The target is 3-oxoadipate CoA-transferase subunit B from Burkholderiales.

Target sequence: MTEHIRLNREQIARLVANSLPDGAYVNLGIGMPTSVADYLPPDREIILHSENGILGMGRSAINDEIDTDIINASRKPIVLLQGASITEHTNSFAMMRGGHLDYSILGGFQVAENGDLANWITDAPDAIAAIGGAMDLAVGAKQVLVMMEHTTKTGEAKLLHHCTYPLTGAGVVDYVYTDLAIIQVCAGRFIIRAMVQGLTQQQLQGLSEATLHMDGPCQTIRTDSAGQPYLD

Starting binder sequence: MKELVKYVLELLKEGLTAKEILEKLVEYFNTLQLEFGKEFSDEEAVFYKQLRSLKSLAEREGVVTPEEIEEFIEEFTKEVLAEQ

Folding the sequences together gives this model.
Amino acid sequence: MTEHIRLNREQIARLVANSLPDGAYVNLGIGMPTSVADYLPPDREIILHSENGILGMGRSAINDEIDTDIINASRKPIVLLQGASITEHTNSFAMMRGGHLDYSILGGFQVAENGDLANWITDAPDAIAAIGGAMDLAVGAKQVLVMMEHTTKTGEAKLLHHCTYPLTGAGVVDYVYTDLAIIQVCAGRFIIRAMVQGLTQQQLQGLSEATLHMDGPCQTIRTDSAGQPYLD
Amino acid sequence: MKELVKYVLELLKEGLTAKEILEKLVEYFNTLQLEFGKEFSDEEAVFYKQLRSLKSLAEREGVVTPEEIEEFIEEFTKEVLAEQ
């Protein structure tokens, strides 16, 4: 009998934040991704922006730091980093379309093995109805990371052969960070890159519809005595 | 980059369908990434993402036409050649 941990949303956000290299330009989508800003390593210069056009967003604001005119994509108050700028929503999309972003970090309801994304939390028109729409939102980033729980609350798989919700992005996902694993999406396959301590590949496969491959090294996600996650 | 453009031009001349060209270009990048561990330039990374997106869209009825796929690939090629 193997017992395993599950990561909470803060722990997922910490893993994502720790993966971002110094100097990276990063878009944060709404939902779970907004908390990534709170956990950026202090020795890295990471340039954040959101769909509301704020570049250089810092951690969430608390108490007397709150400025109601400065909010993230989830409409939470934030503290601006030194040198931050506020950019119009349109300018942020232009940066994404021009390939100026290193990473786009998005929430998701479903991810397919070909990299399709349905994140359901966007009110944008059906972006896949035309070639231009699907190409604008997530394609401009060199890497697209999805943060989500591995299954629904009722235990349904979210790593699928095909998405069943309307697509937000077609073929765009590179990595999925869940409460159980880090999954690479490449060449039409899900590849396990890390799993939480105590979890077996068979257990993880049982929670996923699409086949999970073990191709190359797979790390273990552990937590330290303070509950902070790390890869071993 | 010149090798990628040369390959694209060869594919465009071979009488392949738009889907066949897409599949070959996506596989070109998949092979470089998975088998050779290549890091892509910014232009290569964006093109690779766009090709994957187009491949997914092409699997859906009525979303993109073969002509739109070919025009996209040709336009990319022209832009790369013009910058040299």
């Amino acid at each position: 009998m193997t017992e395993h941990i599950r990561l909470n949303r803060e722990q997922i956000a910490r893993l994502v934040a720790n993966s971002l290299p110094d100097g990276a330009y990063v878009n944060l989508g709404i939902g779970m991704p907004t908390s990534v800003a709170d956990y950026l390593p202090p020795d890295r210069e990471i340039i954040l922006h959101s769909e509301n056009g704020i570049l250089g967003m810092g951690r969430s604001a608390i108490n007397d730091e709150i400025d109601t005119d400065i909010i993230n994509a989830s409409r939470k108050p934030i503290v601006l980093l030194q040198g931050a700028s506020i950019t119009e929503h349109t300018n942020s999309f232009a940066m994404m379309r021009g390939g100026h972003l290193d990473y786009s970090i998005l929430g998701g309801f479903q991810v397919a093995e070909n990299g399709d994304l349905a994140n359901w939390i966007t009110d944008a028109p059906d972006a896949i109805a035309a070639i231009g729409g699907a190409m604008d939102l997530a394609v401009g980033a060199k890497q697209v990371l999805v943060m989500m729980e591995h299954t629904t609350k009722t235990g349904e798989a979210k790593l699928l052969h095909h998405c069943t919700y309307p697509l937000t992005g077609a073929g765009v996902v590179d990595y999925v960070y869940t409460d159980l694993a880090i999954i690479q999406v490449c060449a039409g396959r899900f590849i396990i890159r890390a799993m939480v301590q105590g979890l077996t590949q068979q257990q993880l496969q049982g929670l996923s519809e699409a086949t999970l491959h073990m191709d190359g090294p797979c790390q273990t996600i552990r937590t330290d005595s303070a509950g902070q996650p790390y890869l071993d | 980059m010149k090798e990628l453009v040369k390959y694209v031009l060869e594919l465009l001349k071979e009488g392949l369908t738009a889907k066949e060209i897409l599949e070959k270009l996506v596989e070109y990048f998949n092979t470089l990434q998975l088998e050779f561990g290549k890091e892509f330039s910014d232009e290569e990374a964006v093109f690779y993402k766009q090709l994957r997106s187009l491949k997914s869209l092409a699997e859906r009825e009525g979303v993109v036409t073969p002509e739109e796929i070919e025009e996209f690939i040709e336009e990319f090629t022209k832009e790369v050649l013009a910058e040299q």

All structures and effects on binding described here are computed, and none has been confirmed by experiment.

## Step 1: K49Y

Here K49Y is predicted to lower binding sharply. Binder K49, in helix 3, lies against target V139 and V172, hydrogen-bonds to the V172 backbone and forms a salt bridge with D174. The tyrosine variant cannot be placed reliably on the target, plausibly because a neutral ring cannot replace lysine's flexible chain and charged tip. The starting sequence remains the working design.

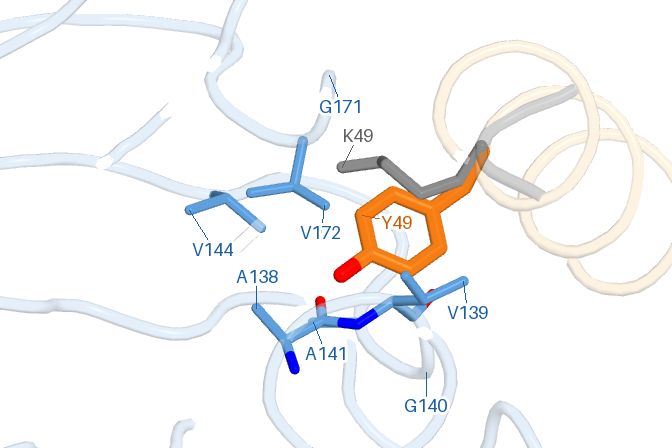
K49Y superimposed on the earlier pose near target V139 and V172, with the old side chain gray, the new one orange and target residues blue. Each close-up shows one of several predicted models, with close polar atoms joined by dashes; the text goes by what most predictions agree on, which may be fewer bonds.

## Step 2: N30D

The binder with N30D should bind the target more avidly than the working design. Both side chains rest against target A187 from helix 2. Elsewhere, binder L34 gains contact with target I191, and binder R52 a hydrogen bond to the target's V173 backbone. Aspartate adds charge with little change in shape, so the benefit may come from a subtle reseating of the binder. N30D is carried forward.

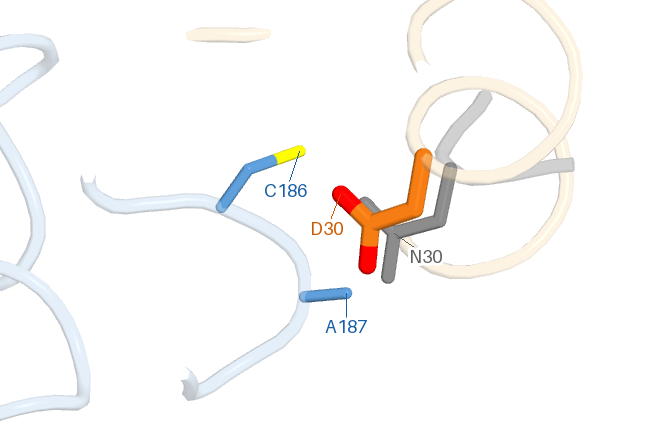
N30D beside target C186 and A187.

## Step 3: Y48F and L57F

For Y48F with L57F, predicted binding is lower. In helix 3, binder Y48 grazes target C186, a contact that phenylalanine loses. Binder L57 meets target A170, while F57 also reaches A127, I128 and I131. The broader hydrophobic contact brings no net benefit, although either mutation could be responsible for the decline. Neither is kept.

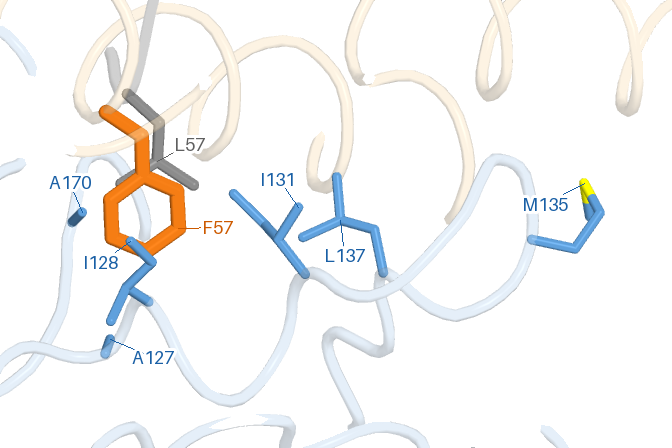
L57F with target A127, I128, I131 and A170.

## Step 4: F72Y and E75K

Here F72Y and E75K together raise predicted binding. In helix 4, binder F72 makes no lasting contact, whereas Y72 leans against target M135. Position 75 stays clear of the target as its charge reverses. Methionine is a good partner for an aromatic ring and may contribute, but the two mutations are not tested separately. Both enter the working design.

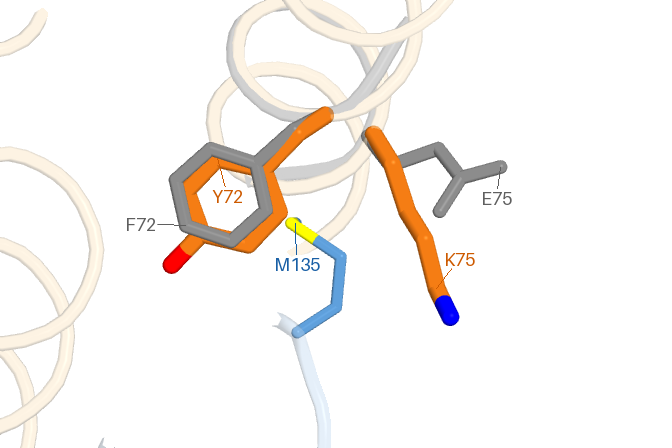
F72Y and E75K, shown with target M135.

## Step 5: K49D and L57Q

The binder with K49D and L57Q should bind far less avidly than the working design. No dependable complex emerges. K49D puts a negative charge where lysine paired with target D174, and L57Q puts a polar amide where leucine met target I131 and A170. Step 1 makes loss of the lysine a likely cause, though glutamine may add to it. Both are discarded.

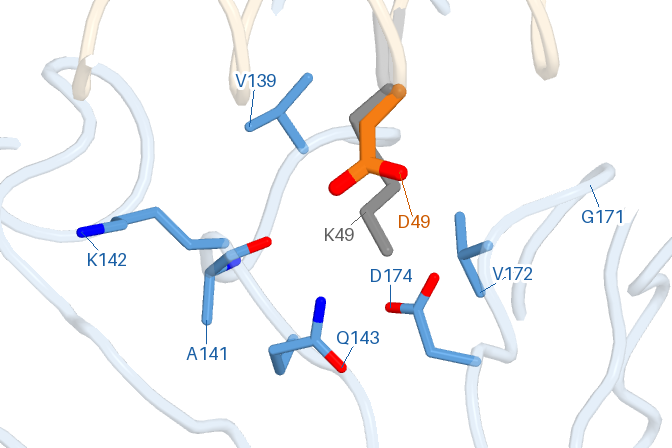
K49D overlaid on the earlier pose, near target V139, V172 and D174.

## Step 6: T77V

For T77V, predicted binding is essentially steady. Neither side chain at this helix 4 position engages the target. Binder K49 picks up hydrogen bonds to the backbone of target A141 and K142, but these bring no clear advantage. The working design keeps T77.

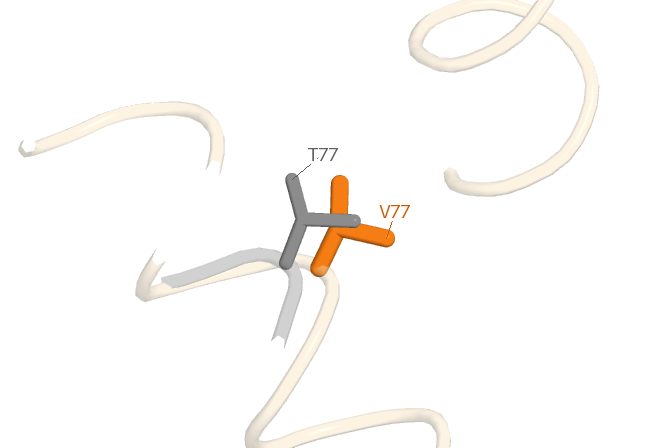
T77V, with no target residue close enough to draw.

## Step 7: L54I and R60L

Here L54I with R60L is expected to lower binding greatly. Position 54, in helix 3, has no persistent target contact in either form. Binder R60, in the following loop, forms a salt bridge with target D116 and lies along L167; leucine loses the bridge and only brushes L167. Arginine's reach and charge seem to suit this site, but β-branched isoleucine could also disturb helix 3. Neither mutation is retained.

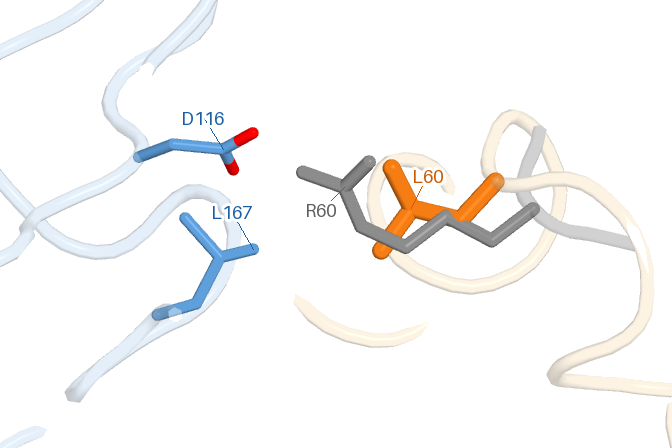
R60L beside target D116 and L167.

## Step 8: F40L and V63E

The binder with F40L and V63E should bind less avidly than the working design. Both are loop positions, and residue 40 stays off the interface. Binder V63 sits against target I131, whereas glutamate loses that contact and only skims I128. A carboxylate is a poor match for these hydrophobic side chains, although F40L could also matter through the binder's own fold. The pair is dropped.

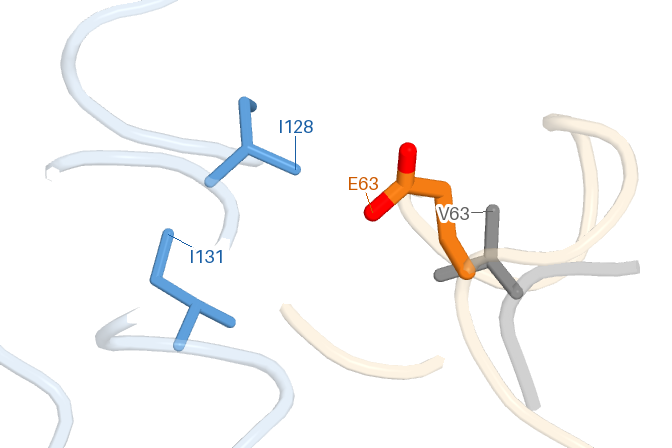
V63E with target I128 and I131.

## Step 9: L34E and L54I

For L34E with L54I, predicted binding is much lower. Binder L34, in helix 2, covers target C186 and I191, and the variant has no well-defined bound position. Placing a charge on this nonpolar strand surface is probably costly. However, L54I also accompanies the large loss in step 7, so it may share the blame. Neither is adopted.

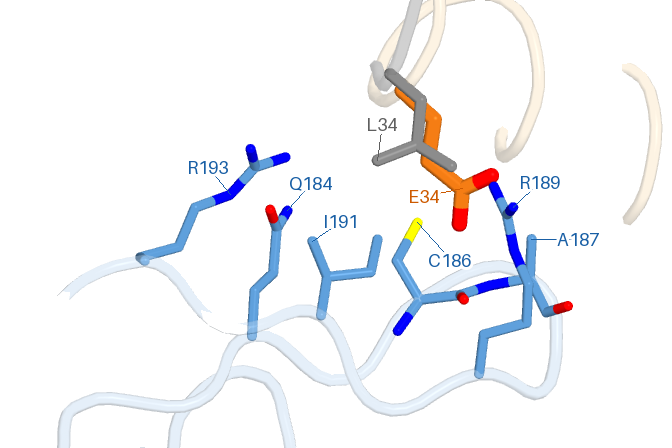
L34E superimposed on the earlier pose, near target C186 and I191.

## Step 10: K13E

Here K13E keeps predicted binding about steady. This helix 1 position does not engage the target as lysine or as glutamate, which is consistent with its tolerance of a charge reversal. The working design is unchanged.

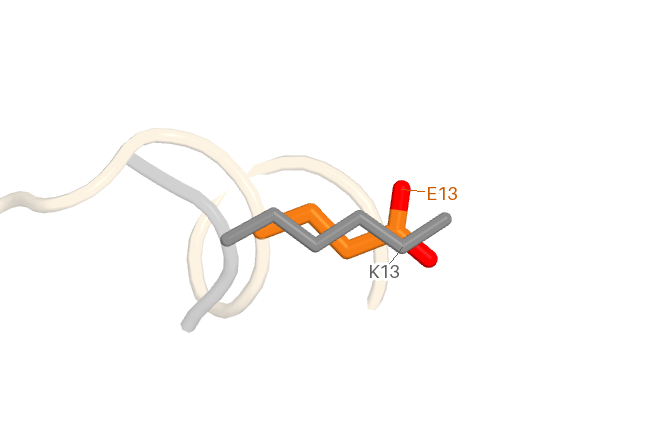
K13E, with no target residue within drawing range.

## Step 11: R52F

The binder with R52F should bind far less avidly than the working design. From helix 3, binder R52 hydrogen-bonds to the backbone of target G171 and V173 and forms a salt bridge with D174. Phenylalanine has neither side-chain hydrogen-bond donors nor charge, which probably explains why the variant cannot be positioned with confidence. R52 stays.

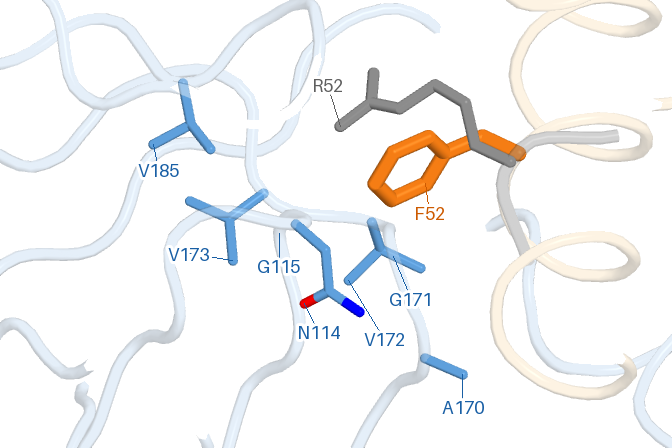
R52F overlaid on the earlier pose, near target G171, V172 and V173.

## Step 12: V46H and L57S

For V46H with L57S, predicted binding is roughly steady. In helix 3, binder V46 grazes target G99, and histidine grazes both R97 and G99. Serine at 57 gives up leucine's contact with target I131 and barely reaches A170. Unless histidine compensates, the leucine's hydrophobic contacts appear dispensable, which further implicates K49D in step 5. Neither mutation is kept.

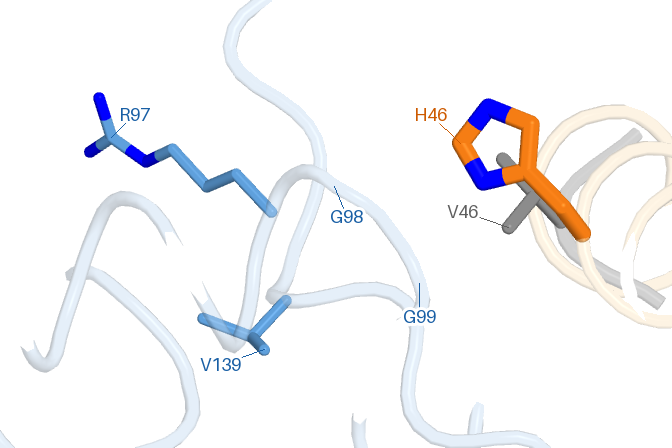
V46H near target R97, G98 and G99.

## Step 13: F47Y and E83A

Here F47Y and E83A together raise predicted binding. Neither position, in helices 3 and 4 respectively, holds a target contact before or after. Elsewhere, binder D30 and Q33 gain contact with target C186, and binder F36 with target P217. Binder L34 loses target I191, and binder R60 loses its salt bridge to target D116. The effect seems indirect, and the contacts do not reveal which mutation causes it. Both are carried forward.

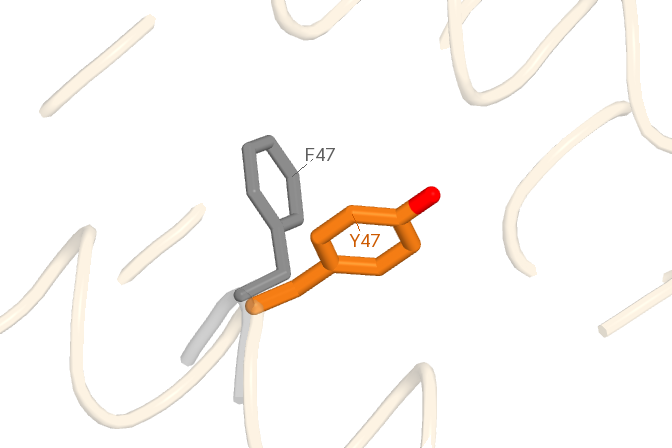
F47Y, with no target residue near enough to show.

## Step 14: R52Y and E68S

The binder with R52Y and E68S should bind much less avidly than the working design. Its placement on the target is uncertain. Binder E68, in helix 4, only brushes target M135, whereas R52 bonds to target G171, V173 and D174. Together with step 11, this suggests that an aromatic ring, even with a hydroxyl, cannot stand in for arginine, although E68S is not tested alone. Both are discarded.

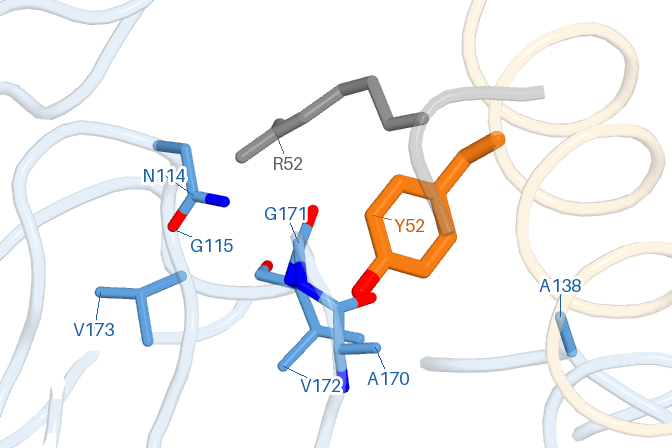
R52Y superimposed on the earlier pose, near target G171, V172 and V173.

## Step 15: E59K and R60I

For E59K with R60I, predicted binding is lower. Binder E59, at the end of helix 3, hydrogen-bonds to target N114, and lysine loses this link. Isoleucine at 60, like leucine in step 7, makes only marginal contact with target L167. R60 already lacks its salt bridge here, so any cost at this position may reflect shorter reach. The two effects cannot be separated, and neither mutation is retained.

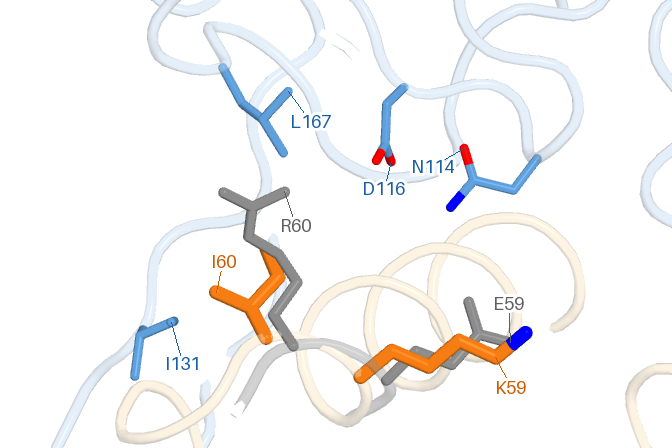
E59K and R60I with target N114, D116 and L167.

## Step 16: L34Y

Here L34Y lowers predicted binding. Binder L34 now meets only target C186, while tyrosine extends to A187, R189 and I191 and hydrogen-bonds to D215. Binder R60 regains its salt bridge, but binder D30 loses target C186 and binder F36 loses target P217. The larger ring may gain its own contacts by displacing its neighbors. The working design keeps L34.

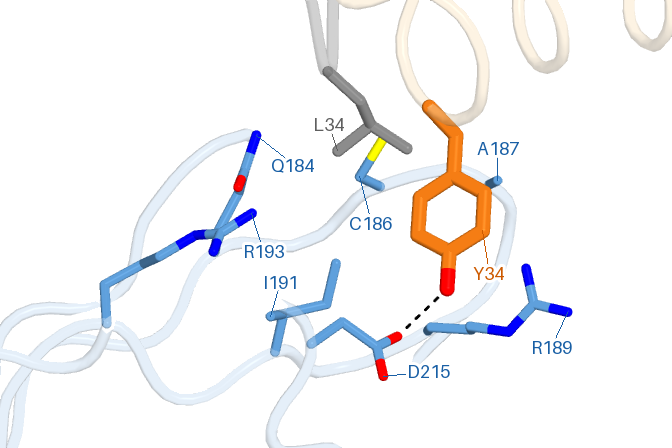
L34Y among target C186, A187, R189, I191 and D215.

## Step 17: S56Q

The binder with S56Q should bind far less avidly than the working design. Binder S56, in helix 3, hydrogen-bonds to target D116 and sits against A170. Glutamine bonds to N114 instead and touches N114, A170 and G171. The site probably needs a short hydroxyl side chain that can reach D116 without crowding the target loop. S56Q is not adopted.

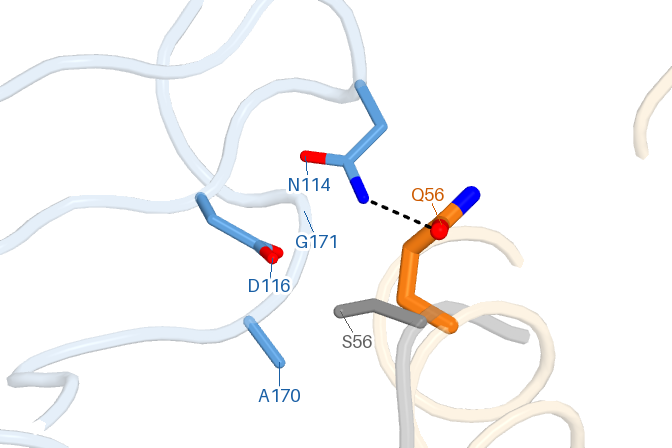
S56Q with target N114, D116, A170 and G171.

## Final design and what the predictions favor

The best design is that of step 13, carrying N30D, F47Y, F72Y, E75K and E83A. It is predicted to bind far better than the starting sequence, with a confidently modelled interface.

Final binder sequence: MKELVKYVLELLKEGLTAKEILEKLVEYFDTLQLEFGKEFSDEEAVYYKQLRSLKSLAEREGVVTPEEIEEYIEKFTKEVLAAQ

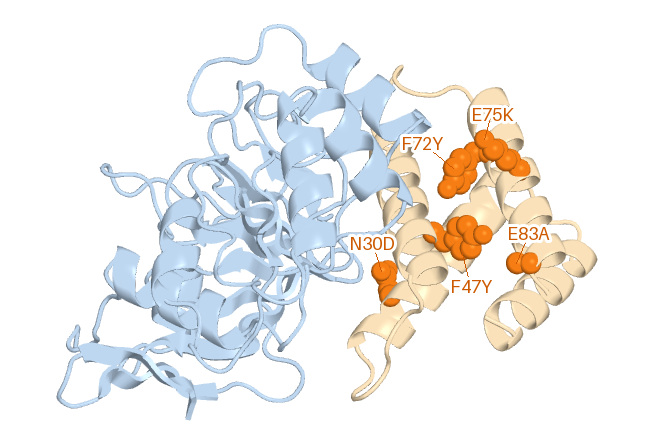
The final complex, with the target pale blue, the binder pale orange and side chains that differ from the start as orange spheres.

The predictions favor a polar face on binder helix 3 that complements target residues A170 to D174. Binder K49 and R52 supply long, positive side chains that pair with target D174 and bond to the neighboring backbone. Position 56 favors a small hydroxyl for target D116. These are the clearest requirements, since K49Y, R52F and S56Q each cause a large predicted loss alone.

Around this center, binder S53 bonds to the target's A170 backbone and binder D42 pairs with target K142, though neither is varied. Paired mutations tentatively support keeping E59 for target N114, a long side chain at 60 for target L167, and a nonpolar residue at 63. Position 57 seems to tolerate a smaller residue. At the target's C186 and A187, the predictions favor aspartate at binder position 30 and a moderately sized nonpolar residue at 34.

The changes to avoid are aromatic rings at 49 or 52, added bulk at 34 or 56, and probably acids at 34, 49 or 63. Extra contacts alone are a poor guide: L34Y and S56Q both touch more of the target, yet both lower predicted binding.